The site on this SRPBCC family protein from Bacillaceae mixes greasy and charged chemistry. Leucine, methionine and other hydrophobic side chains from a helical stretch and a loop lie beside a basic strand and a glutamate. A partner has to cover the nonpolar surface while accommodating the charges around it.

Target sequence: MADGFHEKLVDASIEKVWDFVSDLDKWAALVPGYMEHTIISDAESEWKFKVDAVLFRKKIHAKVEIKEWVKPGKVSFTLTGLNEKFTGSGSFQASRLSTHETIVRGRLSISPDSSMGKLITPMIERKVPEMTREFTNNVSDEIERLYSHNL

Starting design, a 92-residue minibinder: MNIEELRKILREAYAALYFMFDDDDEDDDGDDDELNYMRYEYLSTQLAEILRSQGGEQYIPIAMKAFYKEYKKVLAEYKEKKRRRRRRRRRQ

In silico complex, binder last:
Amino acid sequence: MADGFHEKLVDASIEKVWDFVSDLDKWAALVPGYMEHTIISDAESEWKFKVDAVLFRKKIHAKVEIKEWVKPGKVSFTLTGLNEKFTGSGSFQASRLSTHETIVRGRLSISPDSSMGKLITPMIERKVPEMTREFTNNVSDEIERLYSHNL
Amino acid sequence: MNIEELRKILREAYAALYFMFDDDDEDDDGDDDELNYMRYEYLSTQLAEILRSQGGEQYIPIAMKAFYKEYKKVLAEYKEKKRRRRRRRRRQ
């Protein structure tokens, strides 16, 4: 199992953070390696994105299912690989620090199928934290671009 | 370690090899011999370490020979796939 976690202070109110995060179309292109997505229902979408590691590059097709939607500070979901055998889960969490400051937390866990073997596990364990950080930073930076309260 | 345990570890190593060389991006016709060898070298190192850790050190020579043979097969298939992509693009 590969786990990633990243948190960042965002110069935006939690209400603005939630407004951005609650609309999938606003942040879909911020997924690292994003290619496309298709919304199937309120809780289900299919995605294609590229994973580029040192020794491999993969086009990943995955199904995302939203498990929990708690305004203003939590979204949780599961992932299922459609062309590669893996399962996963993740969450986005936000906590108010002040009127214009929010702590954003991104989490991702990926469980490759055992058929991919022990030989590539260390590379996946390194890559998942990198993708979690990149995604969390991408979302946080876009929120600040749109909603930052510059003085 | 017995021969059935060795065969299981080898099948896992072959699966990792197939994973690293499986490329379904039709727009990517690039081929990089240094990267290809680095993939082989990484996986062969991990295979040897797994065998040592599981009491199969005596099998390392024969496992490395089998893995290299499979690598060459996979590499040849990968290069042919890339060559077909380059030819198709030129004819368009």
């Amino acid at each position: 199992m590969a786990d990633g976690f990243h948190e960042k202070l965002v110069d935006a109110s939690i209400e603005k953070v939630w407004d951005f995060v609650s609309d999938l179309d606003k942040w879909a292109a911020l997924v690292p390696g994003y290619m496309e997505h298709t919304i199937i229902s309120d809780a289900e979408s299919e995605w294609k994105f590229k994973v580029d590691a040192v020794l491999f590059r993969k086009k990943i097709h995955a199904k995302v299912e939203i498990k929990e939607w708690v305004k203003p500070g939590k979204v949780s979901f599961t992932l299922t690989g459609l062309n590669e055998k893996f399962t996963g889960s993740g969450s986005f969490q936000a906590s108010r620090l002040s009127t214009h400051e929010t702590i954003v937390r991104g989490r991702l866990s990926i469980s490759p199928d055992s058929s991919m073997g022990k030989l590539i596990t260390p590379m996946i364990e390194r890559k998942v934290p990198e993708m979690t950080r990149e995604f969390t930073n991408n979302v946080s930076d876009e929120i600040e671009r749109l909603y930052s309260h510059n003085l | 370690m017995n021969i059935e345990e060795l065969r299981k570890i080898l099948r896992e190593a072959y699966a990792a090899l197939y994973f690293m060389f499986d490329d379904d991006d039709e727009d990517d016709d690039g081929d990089d011999d240094e990267l290809n060898y680095m993939r082989y070298e990484y996986l062969s190192t991990q295979l040897a370490e797994i065998l040592r850790s599981q009491g199969g050190e005596q099998y390392i020579p024969i496992a490395m020979k089998a893995f290299y043979k499979e690598y060459k097969k996979v590499l040849a298939e990968y290069k042919e796939k890339k060559r077909r992509r380059r030819r198709r693009r030129r004819r368009q």

All structures and binding outcomes here are computed by a model, and none is measured.

At the start, the binder's first helix sets Phe19 among target Phe56, Lys58, Glu84, Met116 and Ile120. Its second helix lies along target Leu55 and Leu119, and the acidic loop between the two helices faces the basic strand.

## Round 1: Q46N

Shortening binder Gln46, in the second helix, to asparagine leaves predicted affinity about the same. Asn46 keeps the contact with target Leu119 and adds a hydrogen bond to its backbone, while binder Tyr42 loses its own bond to that backbone. The exchange may simply balance out. The starting design remains the running best.

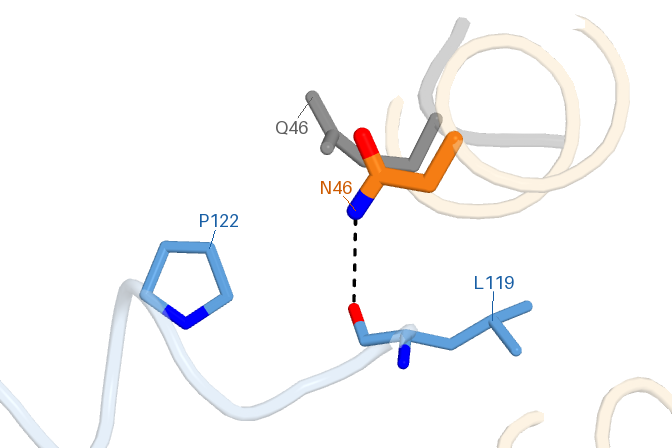
Q46N beside target Leu119 and Pro122, with the old side chain in gray, the new one in orange and target residues in blue. In every panel, a dashed line is a polar contact in that particular model; a bond that most other predictions lack is treated as absent in the text.

## Round 2: M20N, D22E, D24N

These mutations, in the first helix and the following loop, bring a large predicted loss and are dropped. Beforehand, Met20 rests against target Leu55 and Met123, Asp22 hydrogen-bonds to the backbone of target Lys58, and Asp24 only grazes the target. The variant cannot be placed reliably, so its contacts are unknown. A polar amide on a greasy patch is a plausible cause, though the loop mutations may contribute.

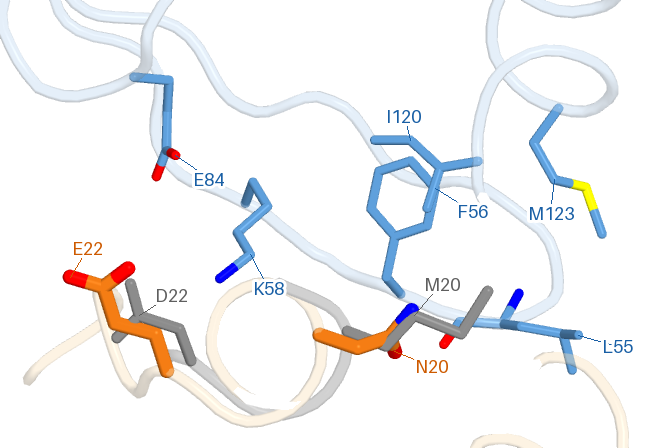
M20N and D22E with target Leu55, Phe56, Lys58, Glu84 and Met123.

## Round 3: E12A

Predicted affinity is higher with alanine in place of Glu12 in the first helix. The glutamate only brushes target Met116 and Gly117, and the alanine makes similarly light contact with target Ser115, Met116 and Leu119. Elsewhere, binder Asp22 gains a salt bridge to target Lys58, and binder Asp24 settles against target Lys59. Removing a long, charged side chain from a mostly nonpolar spot may let the binder seat better. This becomes the running best.

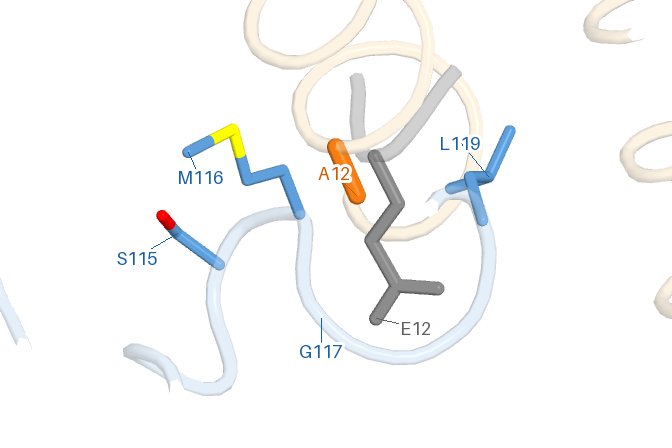
E12A near target Ser115, Met116, Gly117 and Leu119.

## Round 4: D24E

Lengthening the loop residue Asp24 to glutamate has no clear predicted effect. Glu24 still leans on target Lys59, but gives up the hydrogen bond to its backbone and comes near the like charge of target Glu84. Neither apparent drawback shows in the outcome. Asp24 stays.

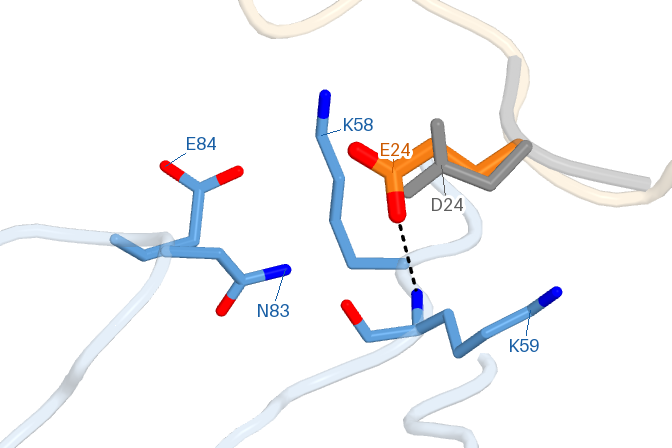
D24E with target Lys58, Lys59, Asn83 and Glu84.

## Round 5: Y42F

Removing the hydroxyl from Tyr42 in the second helix is expected to enhance affinity. The tyrosine contacts target Leu55 and Met123 and hydrogen-bonds to the backbone of target Leu119. Phenylalanine forfeits that bond, keeps both nonpolar contacts and adds target Pro122. A purely hydrophobic ring seems to suit these surroundings better, perhaps because the bond does not repay the cost of taking the hydroxyl out of water. Phe42 joins Ala12 in the running best.

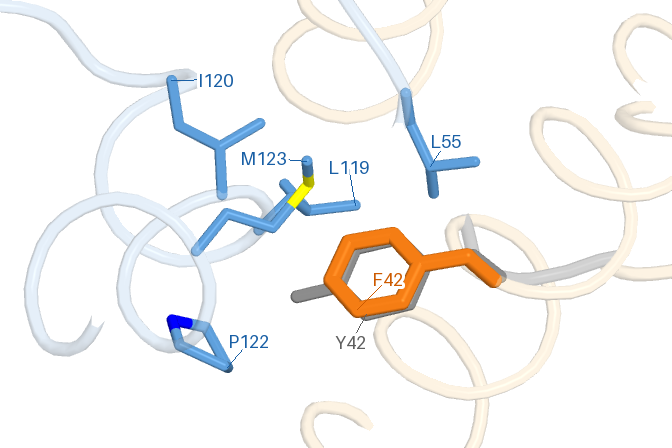
Y42F among target Leu55, Leu119, Ile120, Pro122 and Met123.

## Round 6: A16M, F19S, F42V

This combination, spanning the first two helices, is strongly disfavored by the calculation and is discarded. In the running best, Ala16 sits lightly by the target helix, Phe19 reaches from target Phe56 across to Met116 and Ile120, and Phe42 covers target Leu55, Pro122 and Met123. No dependable bound structure emerges for the variant. Losing both rings probably removes much of the hydrophobic core of the interface, and methionine may crowd position 16, but these effects cannot be separated.

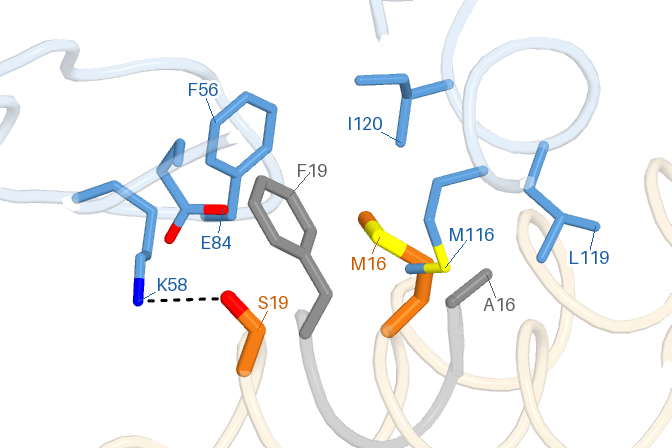
F19S and A16M with target Phe56, Lys58, Glu84, Met116, Leu119 and Ile120.

## Round 7: A15E, F19W, E49R

Together, these mutations give a predicted gain. In the first helix, Ala15 only skims target Met116, whereas Glu15 lies against it and hydrogen-bonds to target Ser115. Trp19 retains the neighbors of Phe19 and adds a hydrogen bond to target Glu84, which an indole NH can supply and a phenyl ring cannot. In the second helix, Glu49 has no lasting contact, while Arg49 bonds to the backbone of target Lys118.

Binder Ala13 also meets target Leu119, although binder Met20 leaves target Phe56 and binder Leu43 eases off Leu119. Each new side chain adds a polar interaction, so none can be given the credit alone. All three enter the running best.

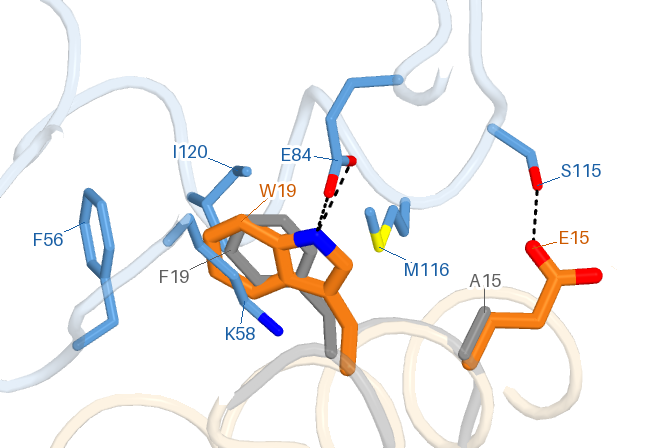
F19W and A15E with target Phe56, Lys58, Glu84, Ser115, Met116 and Ile120.

## Round 8: A12R, Q46L, L47N

Predicted affinity is much lower with this set, which is not kept. Arg12 loses the contact that alanine makes with target Ser115. In the second helix, Leu46 only grazes target Leu119, where glutamine lies against both Leu119 and Pro122, and Asn47 gives up leucine's faint contact. The hydrogen bonds from binder Glu15 and Asp24 also disappear. A long, charged residue at 12 may again hinder seating, though the other mutations could matter as much.

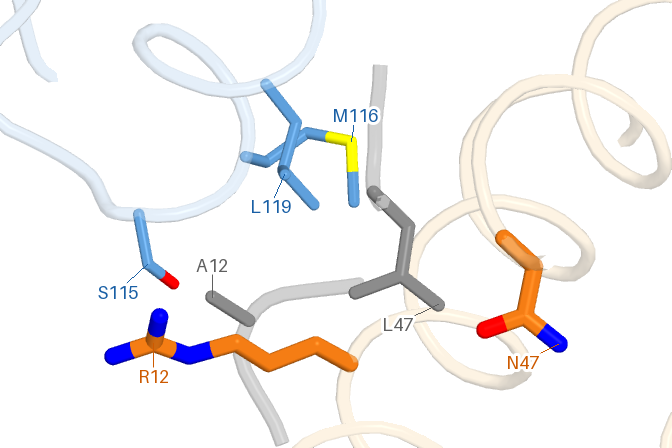
A12R and L47N near target Ser115, Met116 and Leu119.

## Round 9: A16L, I50E, S53E

Here the predicted effect is strongly negative, and the running best stands. Leu16 extends alanine's contact with target Met116 to Leu119 and Ile120, yet binder Ala13 loses target Leu119, Glu15 loses its bond to target Ser115, and Met20 loses target Met123. The bulkier side chain may be wedging the helices apart. Glu50 also drops isoleucine's contact with target Lys118 and puts a charge beside Leu119. Position 53 stays clear of the target.

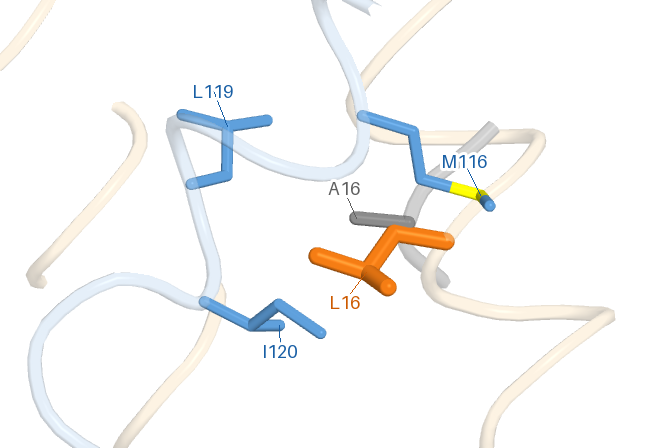
A16L against target Met116, Leu119 and Ile120.

## Round 10: Y59F

The calculation is indifferent to replacing binder Tyr59 with phenylalanine. Neither ring, on the third helix, makes steady contact with the target, so the hydroxyl has no evident role in binding. Tyr59 is retained.

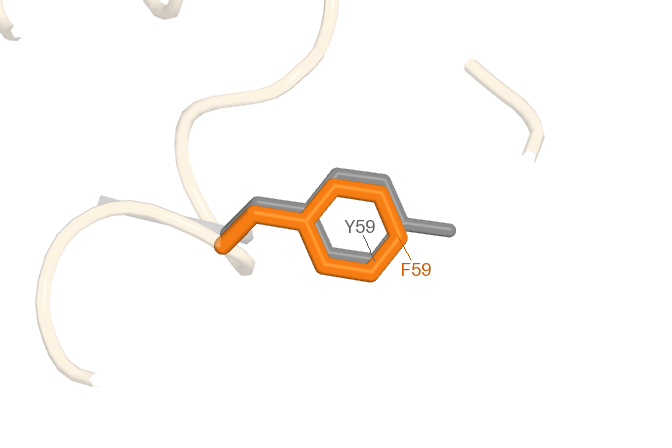
Y59F, with no target residue close enough to draw.

## Round 11: M20L

Leucine in place of Met20 produces neither a clear predicted gain nor a loss. It preserves the contacts with target Leu55 and Met123 and adds Phe56. Either medium-sized hydrophobic side chain appears able to cover this patch. The running best keeps methionine.

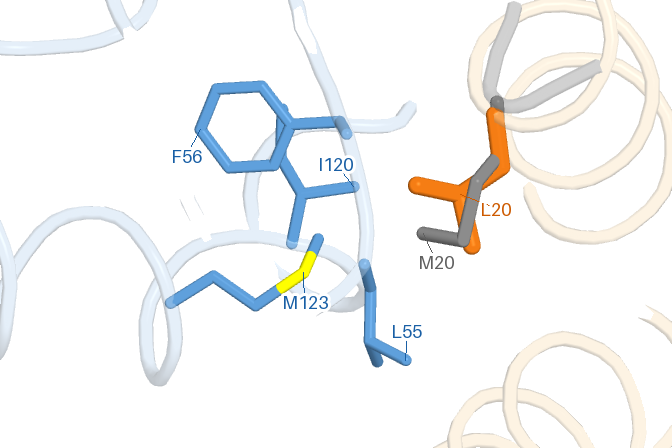
M20L with target Leu55, Phe56, Ile120 and Met123.

## Round 12: Y18R

Changing Tyr18 to arginine is expected to leave affinity much as it is. Although next to Trp19 in the first helix, this position does not engage the target with either side chain. Binder Leu43 regains contact with target Leu119, to no evident benefit, and the mutation is not adopted.

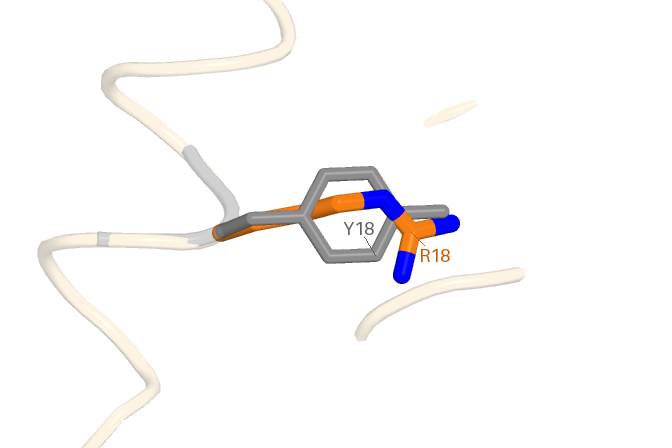
Y18R, with no target residue near enough to show.

## Round 13: Q58K

Predicted affinity holds level when binder Gln58 becomes lysine. This third-helix position has no persistent target contact before or after, so the added charge probably has little to act on. Glutamine stays.

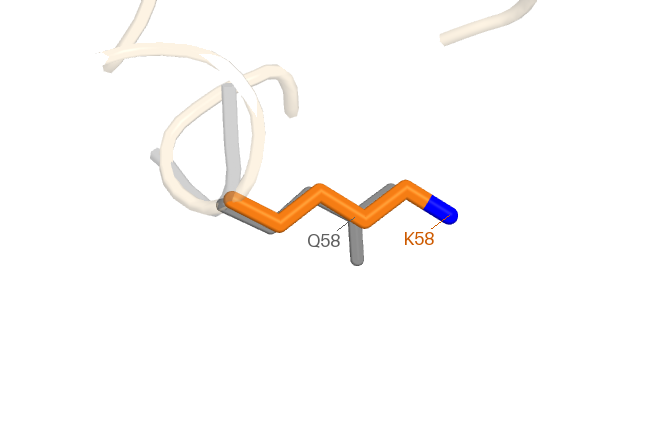
Q58K, with no target residue within drawing range.

## Round 14: E15R, D24Q, L43V

These mutations are expected to reduce affinity and are set aside. Arg15 loses glutamate's hydrogen bond to target Ser115 and most of its contact with Met116, and binder Ala12 also comes away from Ser115. Gln24 keeps aspartate's contacts and adds a backbone bond to target Arg57, but removes a negative charge facing the basic strand. Val43, like leucine, is marginal to the interface. The looser hold around Ser115 is a possible cause, though it is not isolated.

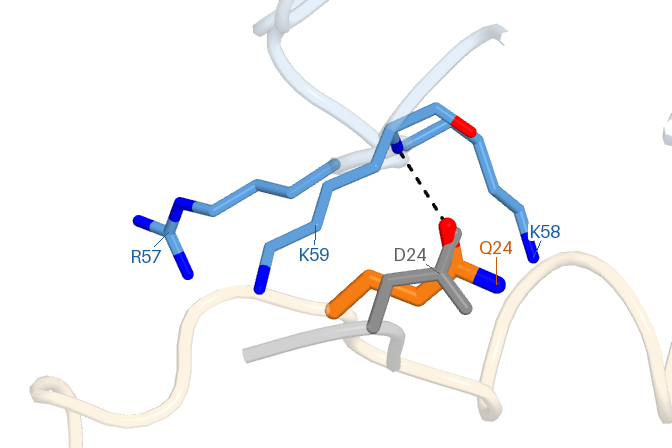
D24Q along target Arg57, Lys58 and Lys59.

## Round 15: A12V, D28G, Q54N

The calculation disfavors this trio, leaving the running best unchanged. Val12 touches target Ser115 as alanine does, but binder Ala13 parts from target Leu119 and binder Glu15 loses its hydrogen bond. Gly28 removes a salt bridge from the loop to target Arg57, and Asn54 loses a faint contact with target Lys118. Either the branched side chain at 12 or the missing charge pair could account for the result.

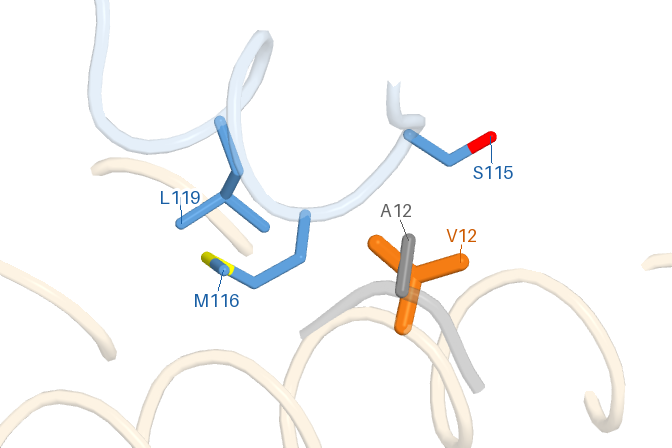
A12V beside target Ser115, Met116 and Leu119.

## Round 16: A16L, Y37E, E70Y

A large predicted loss follows these mutations, and none is carried forward. Binder positions 37 and 70 make no steady target contact in either form. As in round 9, Leu16 spreads onto target Leu119 and Ile120 while binder Ala13 and Glu15 lose their hold, and this time Phe42 also leaves target Pro122. The repeated pattern suggests crowding at 16, although leucine is not tested alone and the other mutations might affect the binder's fold.

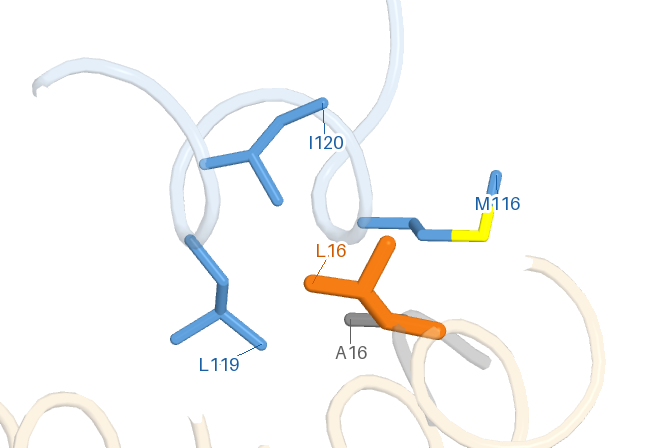
A16L with target Met116, Leu119 and Ile120.

## Round 17: K69A

Trimming binder Lys69 to alanine is neutral in the calculation. Both side chains sit on the third helix without engaging the target, consistent with this charge playing little part in binding. Lysine is kept.

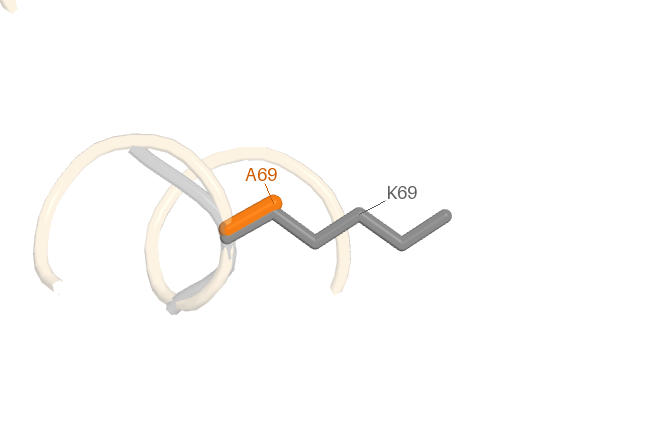
K69A, with no target residue close enough to appear.

## Round 18: R87E

Reversing the charge at binder Arg87 makes little difference to predicted affinity. The residue lies late in the third helix, and neither arginine nor glutamate finds a stable target partner. The running best is unchanged.

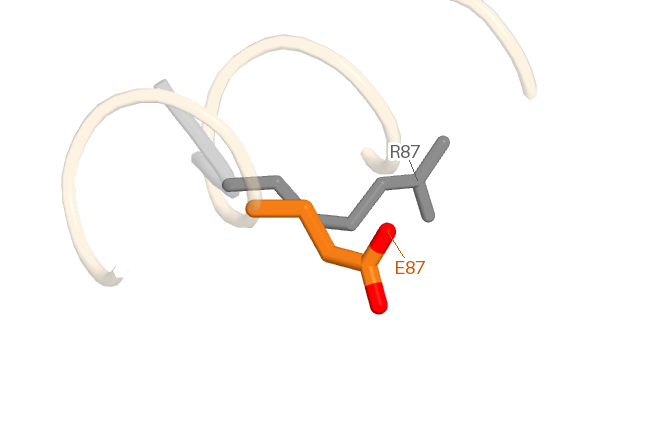
R87E, with no target residue near enough to draw.

## The final design

The best design overall comes from round 7 and carries E12A, A15E, F19W, Y42F and E49R. Its predicted affinity is far higher than that of the starting design, and its interface is modelled with confidence.

Final sequence: MNIEELRKILRAAYEALYWMFDDDDEDDDGDDDELNYMRYEFLSTQLARILRSQGGEQYIPIAMKAFYKEYKKVLAEYKEKKRRRRRRRRRQ

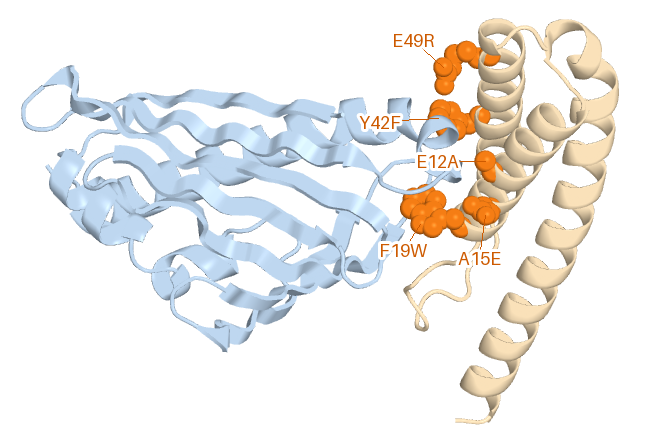
The final complex, with the target in pale blue, the binder in pale orange and side chains that differ from the start as orange spheres.

## What this target wants

The predictions favor a hydrophobic core built around aromatic rings at binder positions 19 and 42. Trp19 spans target Phe56, Met116 and Ile120 while hydrogen-bonding to Glu84. Phenylalanine is preferred to tyrosine at 42, against target Leu55, Pro122 and Met123. Methionine or leucine serves at 20, and binder Leu35, Met38, Arg39 and Ile50 complete the cover of target Leu55 and Leu119.

Where the first helix approaches target Ser115 and Met116, the predictions favor alanine at 12 and 16. Around the rim, the best design uses hydrogen-bonding side chains: Glu15 to target Ser115 and Arg49 to the backbone of target Lys118, both supported only in combination with Trp19. Glutamine or asparagine serves at 46. The acidic loop complements the basic strand, with binder Asp22 and Asp24 bonding to its backbone and Asp25 and Asp28 pairing with target Arg57.

The calculation disfavors variants that add bulk at 12 or 16, remove both rings, or put polar residues at 20 or 50, although these lessons come mostly from combined mutations. Single changes at binder position 18 or on the third helix offer no predicted advantage.